Engineer: How does an antibody hold a small, largely polar surface where lysines and asparagines lie among methionines? Burying those polar groups costs them their water, so they need new partners. The target is a helix-turn-helix protein from Romboutsia, or possibly one domain of it.

Its sequence is: MGLRILKSKRALFGLTQVKVANMMGMNTKTYNLKENGRVDFSLEEVVKISKVLNLNIKEVNEIFLNLDIEN

The starting antibody Fv is: VH: QVQLVQSGAEVKKPGASVKVSCKASGYTFTDYGISWVRQAPGQGLEWMGWIAPYFGTTSYNQKLQGRVTMTTDTSTSTAYMELRSLRSDDTAVYYCARDSPESVGSFEYWGQGTLVTVSS VL: DIVMTQSPDSLAVSLGERATINCKSSQSLYDEDLNRNDLTWYQQKPGQPPKLLIYWADTRASGVPDRFSGSGSGTDFTLTISSLQAEDVAVYYCQSDYDDPYTFGQGTKLEIK

The predicted pose of the binder on its target:
């Protein structure tokens, strides 16, 4: 569910997986695997992709962390 | 259009360091990674590593044994490669190359090359 | 590290004839998720940097003449020049872009017979 939100955000910004991979400094295959849930994003990578896609903390939690935040 | 213009030839002694620059123009510098590839005289190509300027993320060829540092200055659209503890077998032409829009690791544009000669 | 091995090391071909250069990788370059092979071909003329010819094993880069073609899958790849021109004299390199470190074949020198 969360990674589907990530895909939607990337598409909304008009960014291809290749473009995001270039910006992130990772191989296109590696980015594809991460976006599809085959390989995890590291915390550093979560910070980077959040900056690329202008994600707020609620979106970061919804996409990556899935923490029970009562507020 | 897209141009990568490198600094001039260098002559160095073993044990010294060299820093080669690569000034990019004709595109948004932070949108593409820069790789450094070297070629010893009469030899093939060796990938040294790359830097993605947007965050400054790097990856280096482990065969260089931690002797390489790659940086960028986004205000001047310039990439740098520094190779330390030079040895005679580091004599080569050093190229900067830009990633393609199609794939990280495919190099669409190349600088003119910088000859670095290491001799005692 | 992925080892890239080209054959032959050198090749002499008459003008207008077909030239074929082979490249083998030590592991598969096929990307199942993207349905493509992560193999790139370059041309390098004396005193010049490499020039991108083919990416994804079979796709010509912009401005590359259609006499150049790439084929193959997995570990076995081929660059073909269907009708050799004088300006095609160069060294040709295959390269893996499957994962870093990105590695090149040793090169194939193409000459006019």
């Amino acid at each position: 569910m969360g990674l589907r939100i990530l895909k939607s955000k990337r598409a909304l910004f008009g960014l291809t997986q290749v473009k995001v991979a270039n910006m992130m400094g990772m191989n296109t295959k590696t980015y594809n695997l991460k976006e599809n849930g085959r390989v995890d994003f590291s915390l550093e990578e979560v910070v980077k992709i959040s900056k690329v896609l202008n994600l707020n903390i609620k979106e970061v939690n919804e996409i990556f962390l899935n923490l029970d935040i009562e507020n | 259009q897209v141009q990568l213009v490198q600094s001039g030839a260098e002559v160095k002694k073993p044990g010294a360091s060299v820093k080669v620059s690569c000034k990019a123009s004709g595109y948004t510098f932070t949108d593409y990674g820069i790789s450094w590839v070297r070629q010893a005289p009469g030899q093939g190509l060796e990938w040294m590593g790359w830097i993605a300027p947007y965050f400054g993320t790097t990856s280096y060829n482990q065969k260089l044994q931690g002797r390489v540092t790659m940086t960028t200055d986004t205000s001047t659209s310039t990439a740098y490669m520094e190779l330390r503890s030079l040895r005679s077998d580091d004599t080569a032409v050093y190229y900067c190359a830009r990633d393609s829009p199609e794939s990280v690791g495919s190099f669409e544009y190349w600088g003119q090359g910088t000859l670095v000669t290491v001799s005692s | 590290d992925i080892v890239m091995t080209q054959s032959p090391d050198s090749l002499a071909v008459s003008l207008g004839e077909r030239a074929t250069i082979n490249c083998k990788s030590s592991q598969s370059l096929y990307d199942e998720d993207l349905n493509r092979n992560d193999l790139t071909w370059y041309q390098q003329k004396p005193g010049q940097p490499p020039k991108l010819l083919i990416y994804w094993a079979d796709t010509r880069a912009s401005g590359v003449p259609d006499r150049f073609s790439g084929s193959g899958s997995g570990t076995d790849f081929t660059l073909t020049i269907s009708s050799l021109q004088a300006e095609d004299v160069a060294v040709y390199y295959c390269q893996s872009d499957y994962d870093d470190p990105y590695t090149f074949g040793q090169g194939t020198k193409l000459e006019i017979k």

Analyst: Every structure and outcome here is a computed prediction, plausible but unverified by measurement. I call the antibody's residues heavy or light, with numbering sequential along each chain. The starting design has no reliable placement on the target.

Engineer: The first trial combines heavy p.Asp31Glu, p.Tyr54Leu and p.Glu102Arg with light p.Asp33Tyr. How would you describe the impact on binding?

Analyst: Positive, the prediction says, and this becomes the parent, the best design so far. A defined pose appears. Heavy Glu31 in CDR-H1 forms a salt bridge with target Lys19 and lies against target Met23, as does heavy Leu54 in CDR-H2. Light Tyr33 in CDR-L1 covers target Leu33 and Arg38, while heavy Arg102 in CDR-H3 grazes target Val18. A longer acid and hydrophobic packing may both help, but no single replacement can take the credit.

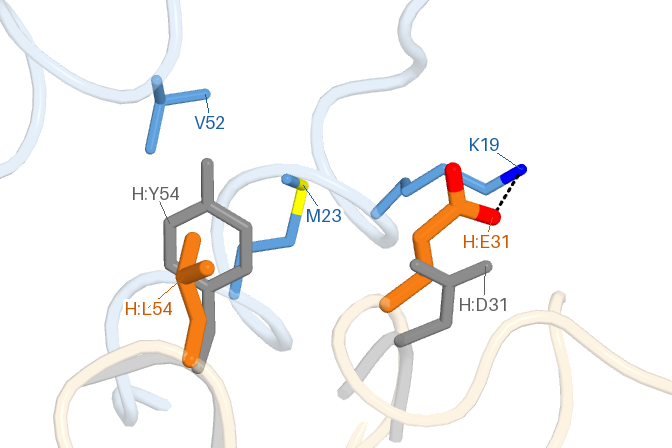
Heavy p.Asp31Glu and p.Tyr54Leu near target Lys19, Met23 and Val52, with old side chains gray, new ones orange and target residues blue. The close-ups each come from a single predicted structure, whose polar contacts are dashed; the text follows the consensus of the predictions, so the two can differ.

Engineer: Would light p.Tyr102Ile bind better or worse than the parent?

Analyst: Far worse, by prediction. This CDR-L3 tyrosine only brushes target Asn27, yet with isoleucine the pose becomes uncertain. So slight a contact doesn't explain the loss.

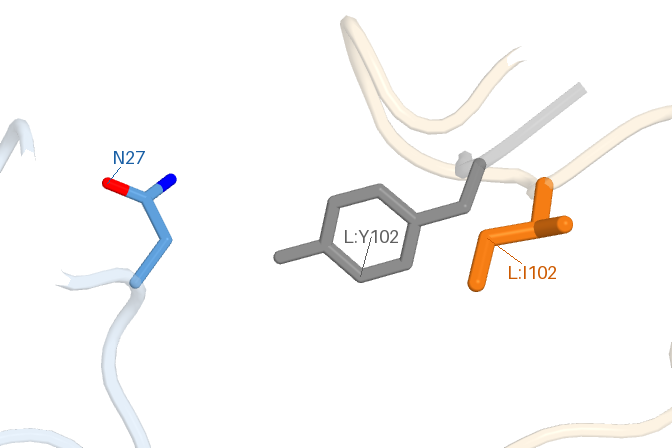
Light p.Tyr102Ile beside target Asn27.

Engineer: Could heavy p.Thr57Ser boost affinity?

Analyst: No, predicted binding stays level, and threonine remains. Both side chains hydrogen-bond from CDR-H2 to target Lys48. Serine lacks the methyl group and gives up packing against target Gly25, while the light Tyr98 backbone gains a hydrogen bond to target Lys29. The shared hydroxyl may be what matters.

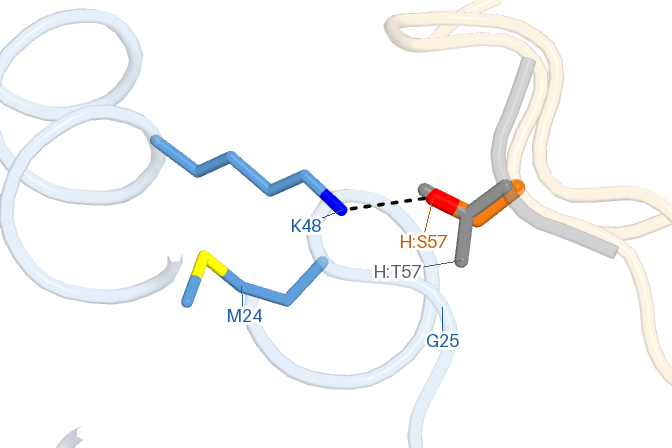
Heavy p.Thr57Ser with target Met24, Gly25 and Lys48.

Engineer: With heavy p.Tyr32His and p.Val104Tyr plus light p.Tyr33Glu and p.Tyr98Glu, would the antibody lose grip?

Analyst: Yes, its modelled grip loosens greatly, leaving no dependable pose. In the parent, heavy Val104 rests against target Asn22 and Asn27, and heavy Tyr32 skims target Lys19 and Asn22. Light Tyr33 covers target Leu33 and Arg38, and light Tyr98 lies along target Lys29. Crowding at the valine or loss of aromatic packing could be responsible, but this trial can't separate them.

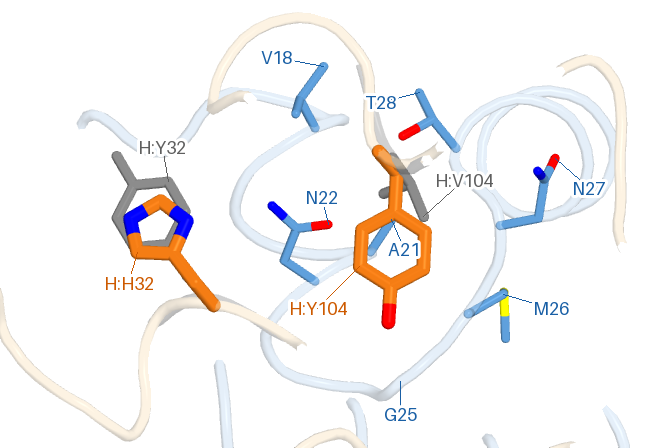
Heavy p.Val104Tyr and p.Tyr32His with target Val18, Ala21, Asn22, Asn27 and Thr28.

Engineer: What is the impact of light p.Asp31Tyr?

Analyst: Negative for predicted binding. The CDR-L1 aspartate sits against target Lys29, and with tyrosine the antibody can't be placed reliably. A small acid probably suits that lysine better than a bulky neutral ring.

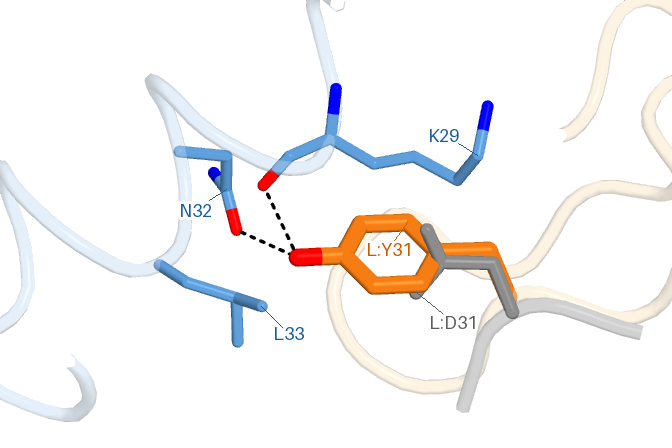
Light p.Asp31Tyr near target Lys29, Asn32 and Leu33.

Engineer: Would heavy p.Thr30Ser, p.Phe55Leu and p.Pro101Asp with light p.Asp31Val bind better or worse than the parent?

Analyst: Far worse, as computed, with no settled pose. In the parent, heavy Phe55 in CDR-H2 spreads across target Lys48, Lys51 and Val52, and light Asp31 meets target Lys29. Heavy Thr30 and Pro101 only graze target Met23 and Val18, respectively. Losing the ring or the acid is a plausible cause, though neither is isolated.

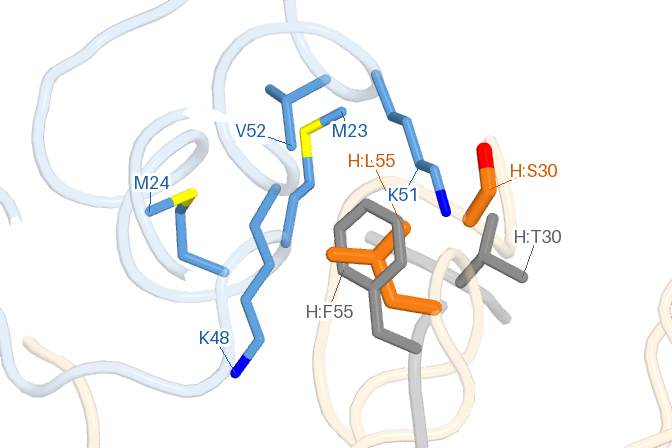
Heavy p.Phe55Leu and p.Thr30Ser with target Met23, Lys48, Lys51 and Val52.

Engineer: Could light p.Asp100Glu strengthen binding?

Analyst: Yes, it is predicted to, and it joins the parent. The CDR-L3 aspartate brushes target Asn27, whereas glutamate has no lasting target contact. Neighbouring light Asp99 also loses its hydrogen bond to target Asn27, so the contacts don't account for the gain.

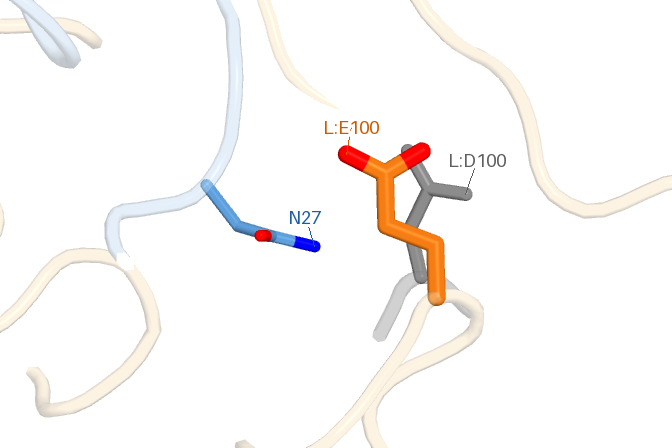
Light p.Asp100Glu near target Asn27.

Engineer: Would heavy p.Ser106Ile loosen the grip?

Analyst: No, the modelled grip tightens, and the replacement is carried forward. Neither side chain at this CDR-H3 position steadily touches the target. Elsewhere, however, heavy Ser103 gains a hydrogen bond to target Thr28, and light Asp31 and Asp38 gain salt bridges to target Lys29. The larger, hydrophobic isoleucine may help indirectly by settling the loops.

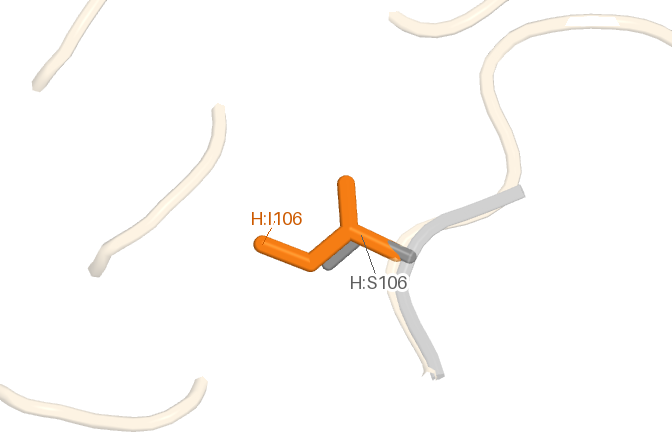
Heavy p.Ser106Ile, with no target residue close enough to draw.

Engineer: How does light p.Tyr102Val affect binding?

Analyst: Very negatively, in the prediction. The tyrosine's faint contact with target Asn27 disappears, as do the salt bridges from light Asp31 and Asp38 to target Lys29. Since isoleucine also fares badly here, I infer that the tyrosine supports the surrounding loops in a way these smaller, branched side chains can't.

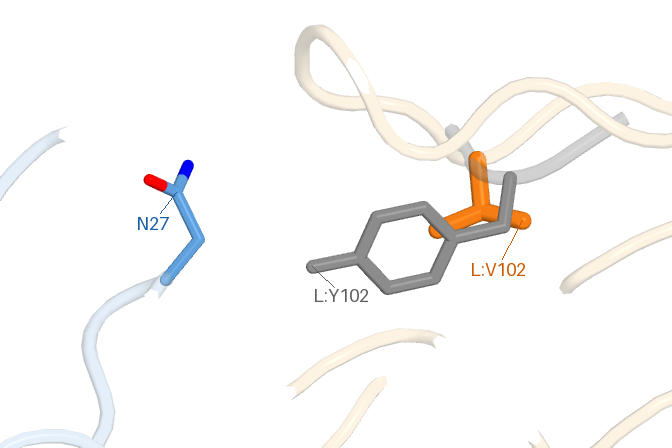
Light p.Tyr102Val beside target Asn27.

Engineer: Would heavy p.Asp99Asn bind better or worse than the parent?

Analyst: Better, by prediction, and it becomes the new parent. The CDR-H3 aspartate hardly reaches target Asn22, while asparagine hydrogen-bonds to it. The amide is nearly the same size, but it can donate hydrogen bonds as well as accept them, and it probably costs less to bury than a charge.

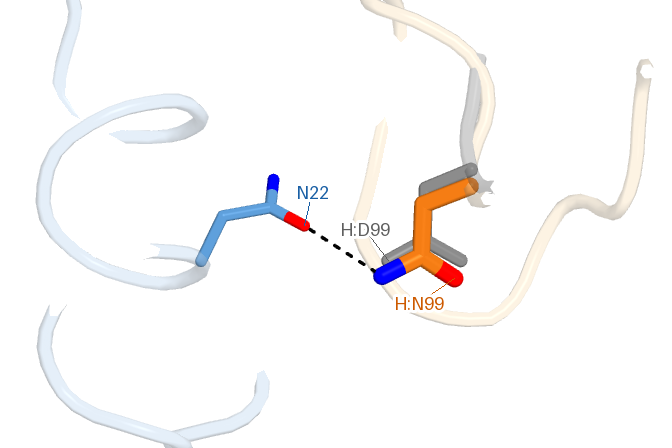
Heavy p.Asp99Asn beside target Asn22.

Engineer: Could heavy p.Ser103Arg raise affinity?

Analyst: No, it is expected to reduce it. Serine in CDR-H3 hydrogen-bonds to target Thr28, whereas arginine merely leans on that residue. A short hydroxyl seems to fit the spacing better than a long, charged side chain.

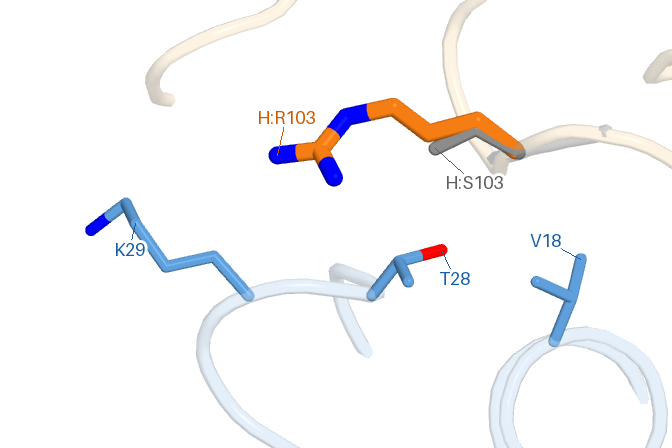
Heavy p.Ser103Arg with target Val18, Thr28 and Lys29.

Engineer: Would heavy p.Pro101Asp on its own cost any grip?

Analyst: No, the computed grip stays about the same, and the parent keeps proline. Either residue just skims target Val18 from CDR-H3, and heavy Tyr32 picks up packing against target Lys19. That suggests the other replacements drive the loss in the earlier combination, although the parent has since changed.

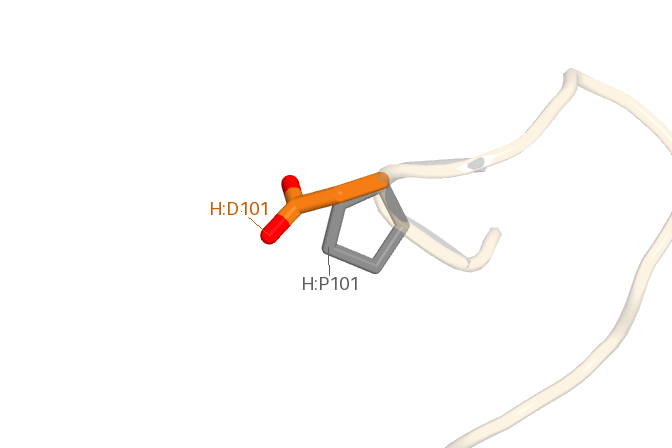
Heavy p.Pro101Asp, with no target residue near enough to show.

Engineer: How would you describe the impact of light p.Asp99Trp?

Analyst: Negligible for predicted binding, so it isn't kept. The CDR-L3 aspartate grazes target Lys29, and tryptophan lies more fully against it. The added packing may simply offset the loss of a negative charge near the lysine.

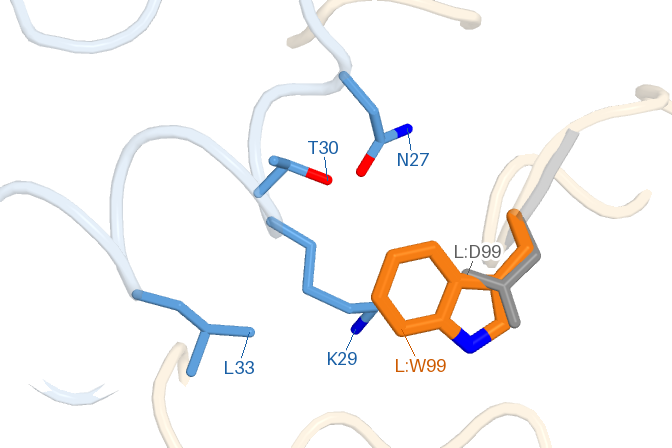
Light p.Asp99Trp with target Asn27, Lys29, Thr30 and Leu33.

Engineer: Would heavy p.Val104Pro bind better or worse than the parent?

Analyst: Far worse, as modelled, and no convincing pose remains. This CDR-H3 valine nestles against target Ala21, Asn22 and Asn27, while its backbone hydrogen-bonds to target Thr28. Proline has no backbone amide hydrogen and restricts the loop's shape, so it could disrupt both the bond and the fit.

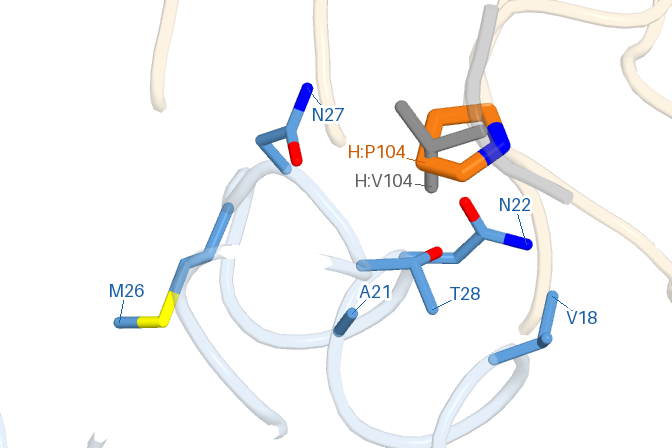
Heavy p.Val104Pro with target Ala21, Asn22, Asn27 and Thr28.

Engineer: Could heavy p.Tyr32Lys, p.Phe55Trp and p.Ser103His with light p.Asp38His boost binding?

Analyst: No, predicted binding falls steeply and the pose becomes unreliable. In the parent, heavy Tyr32 rests on target Asn22, heavy Phe55 on target Lys48, Lys51 and Val52, and heavy Ser103 bonds to target Thr28. Light Asp38 by now has no steady target contact. Larger rings may crowd the interface, and a more positive surface may repel the target's lysines, but the effects are entangled.

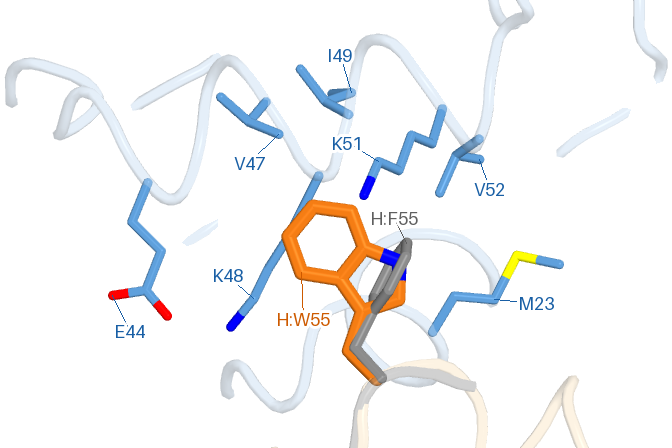
Heavy p.Phe55Trp, overlaid on the parent's pose, with target Met23, Lys48, Lys51 and Val52.

Engineer: If light p.Asp31Glu were made, would the antibody lose grip?

Analyst: No, its expected grip is about the same, and aspartate stays. Both acids lie against target Lys29, and the light Asp97 backbone gains a hydrogen bond to target Asn27. Set beside the tyrosine result, this suggests that charge matters more here than exact length.

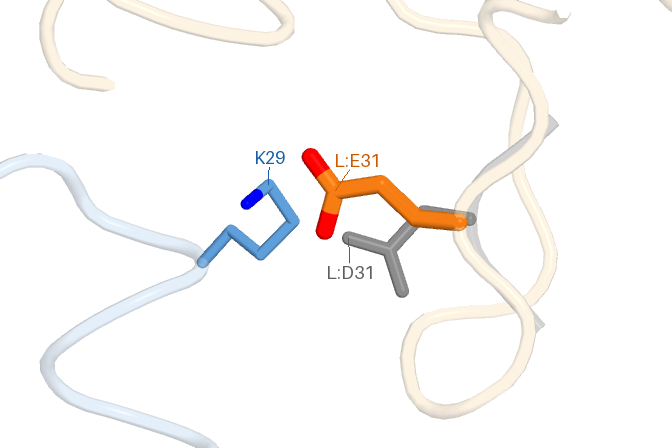
Light p.Asp31Glu beside target Lys29.

Engineer: What is the impact of heavy p.Val104Tyr alone?

Analyst: Strongly negative for predicted binding, with no trustworthy pose. Valine fits against target Ala21, Asn22 and Asn27, where a tyrosine ring is probably too large to fit without disturbing the backbone bond to target Thr28. This replacement could be enough to explain the loss in the earlier combination containing it, though that doesn't clear its companions.

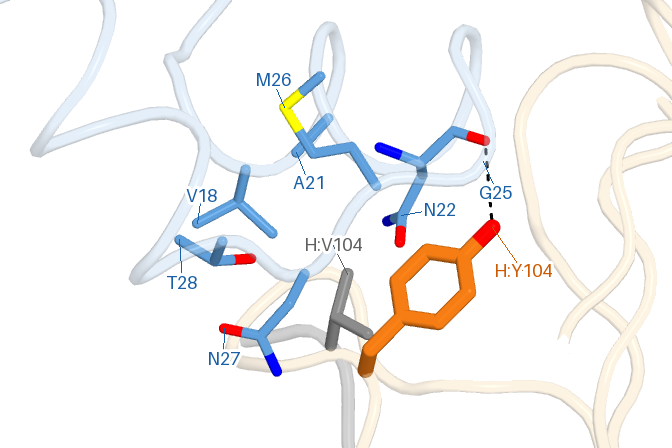
Heavy p.Val104Tyr with target Ala21, Asn22, Asn27 and Thr28.

Engineer: Which design is best overall?

Analyst: The one carrying heavy p.Asp31Glu, p.Tyr54Leu, p.Asp99Asn, p.Glu102Arg and p.Ser106Ile with light p.Asp33Tyr and p.Asp100Glu. It is predicted to bind far better than the start, with a confidently modelled interface.

Its sequence is: VH: QVQLVQSGAEVKKPGASVKVSCKASGYTFTEYGISWVRQAPGQGLEWMGWIAPLFGTTSYNQKLQGRVTMTTDTSTSTAYMELRSLRSDDTAVYYCARNSPRSVGIFEYWGQGTLVTVSS VL: DIVMTQSPDSLAVSLGERATINCKSSQSLYDEYLNRNDLTWYQQKPGQPPKLLIYWADTRASGVPDRFSGSGSGTDFTLTISSLQAEDVAVYYCQSDYDEPYTFGQGTKLEIK

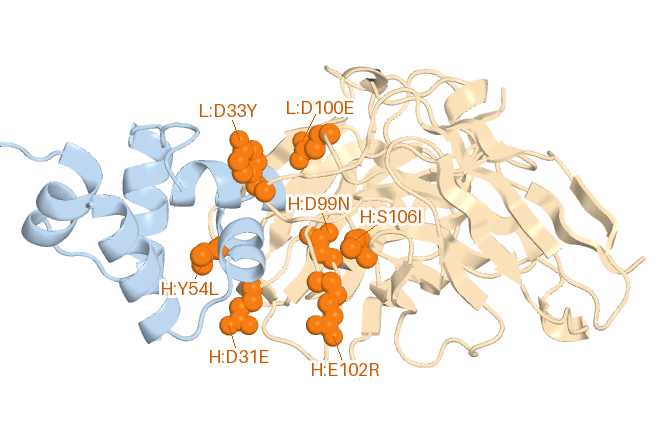
The whole final complex, with the target pale blue, the antibody pale orange and side chains that differ from the start as orange spheres.

Engineer: So what does this target want from a binder?

Analyst: The predictions favor compact side chains in CDR-H3: an amide at heavy 99 for target Asn22, a small hydroxyl at heavy 103 for target Thr28, and valine at heavy 104, with its backbone bonded to that same threonine. They also favor acids at heavy 31 and light 31, facing target Lys19 and Lys29 respectively, and a hydroxyl at heavy 57 for target Lys48.

Hydrophobic and aromatic side chains complete the modelled interface, though none of the following is tested alone. Heavy Leu54 covers target Met23, heavy Trp50 meets target Asn22, Gly25 and Met26, and heavy Phe55 spans target Lys48, Lys51 and Val52. Light Tyr33 lies on target Leu33 and Arg38, and light Tyr98 on target Lys29. Despite little or no target contact, heavy Ile106, light Glu100 and light Tyr102 are preferred too.

The predictions argue against proline or tyrosine at heavy 104, arginine at heavy 103, tyrosine at light 31, and valine or isoleucine at light 102.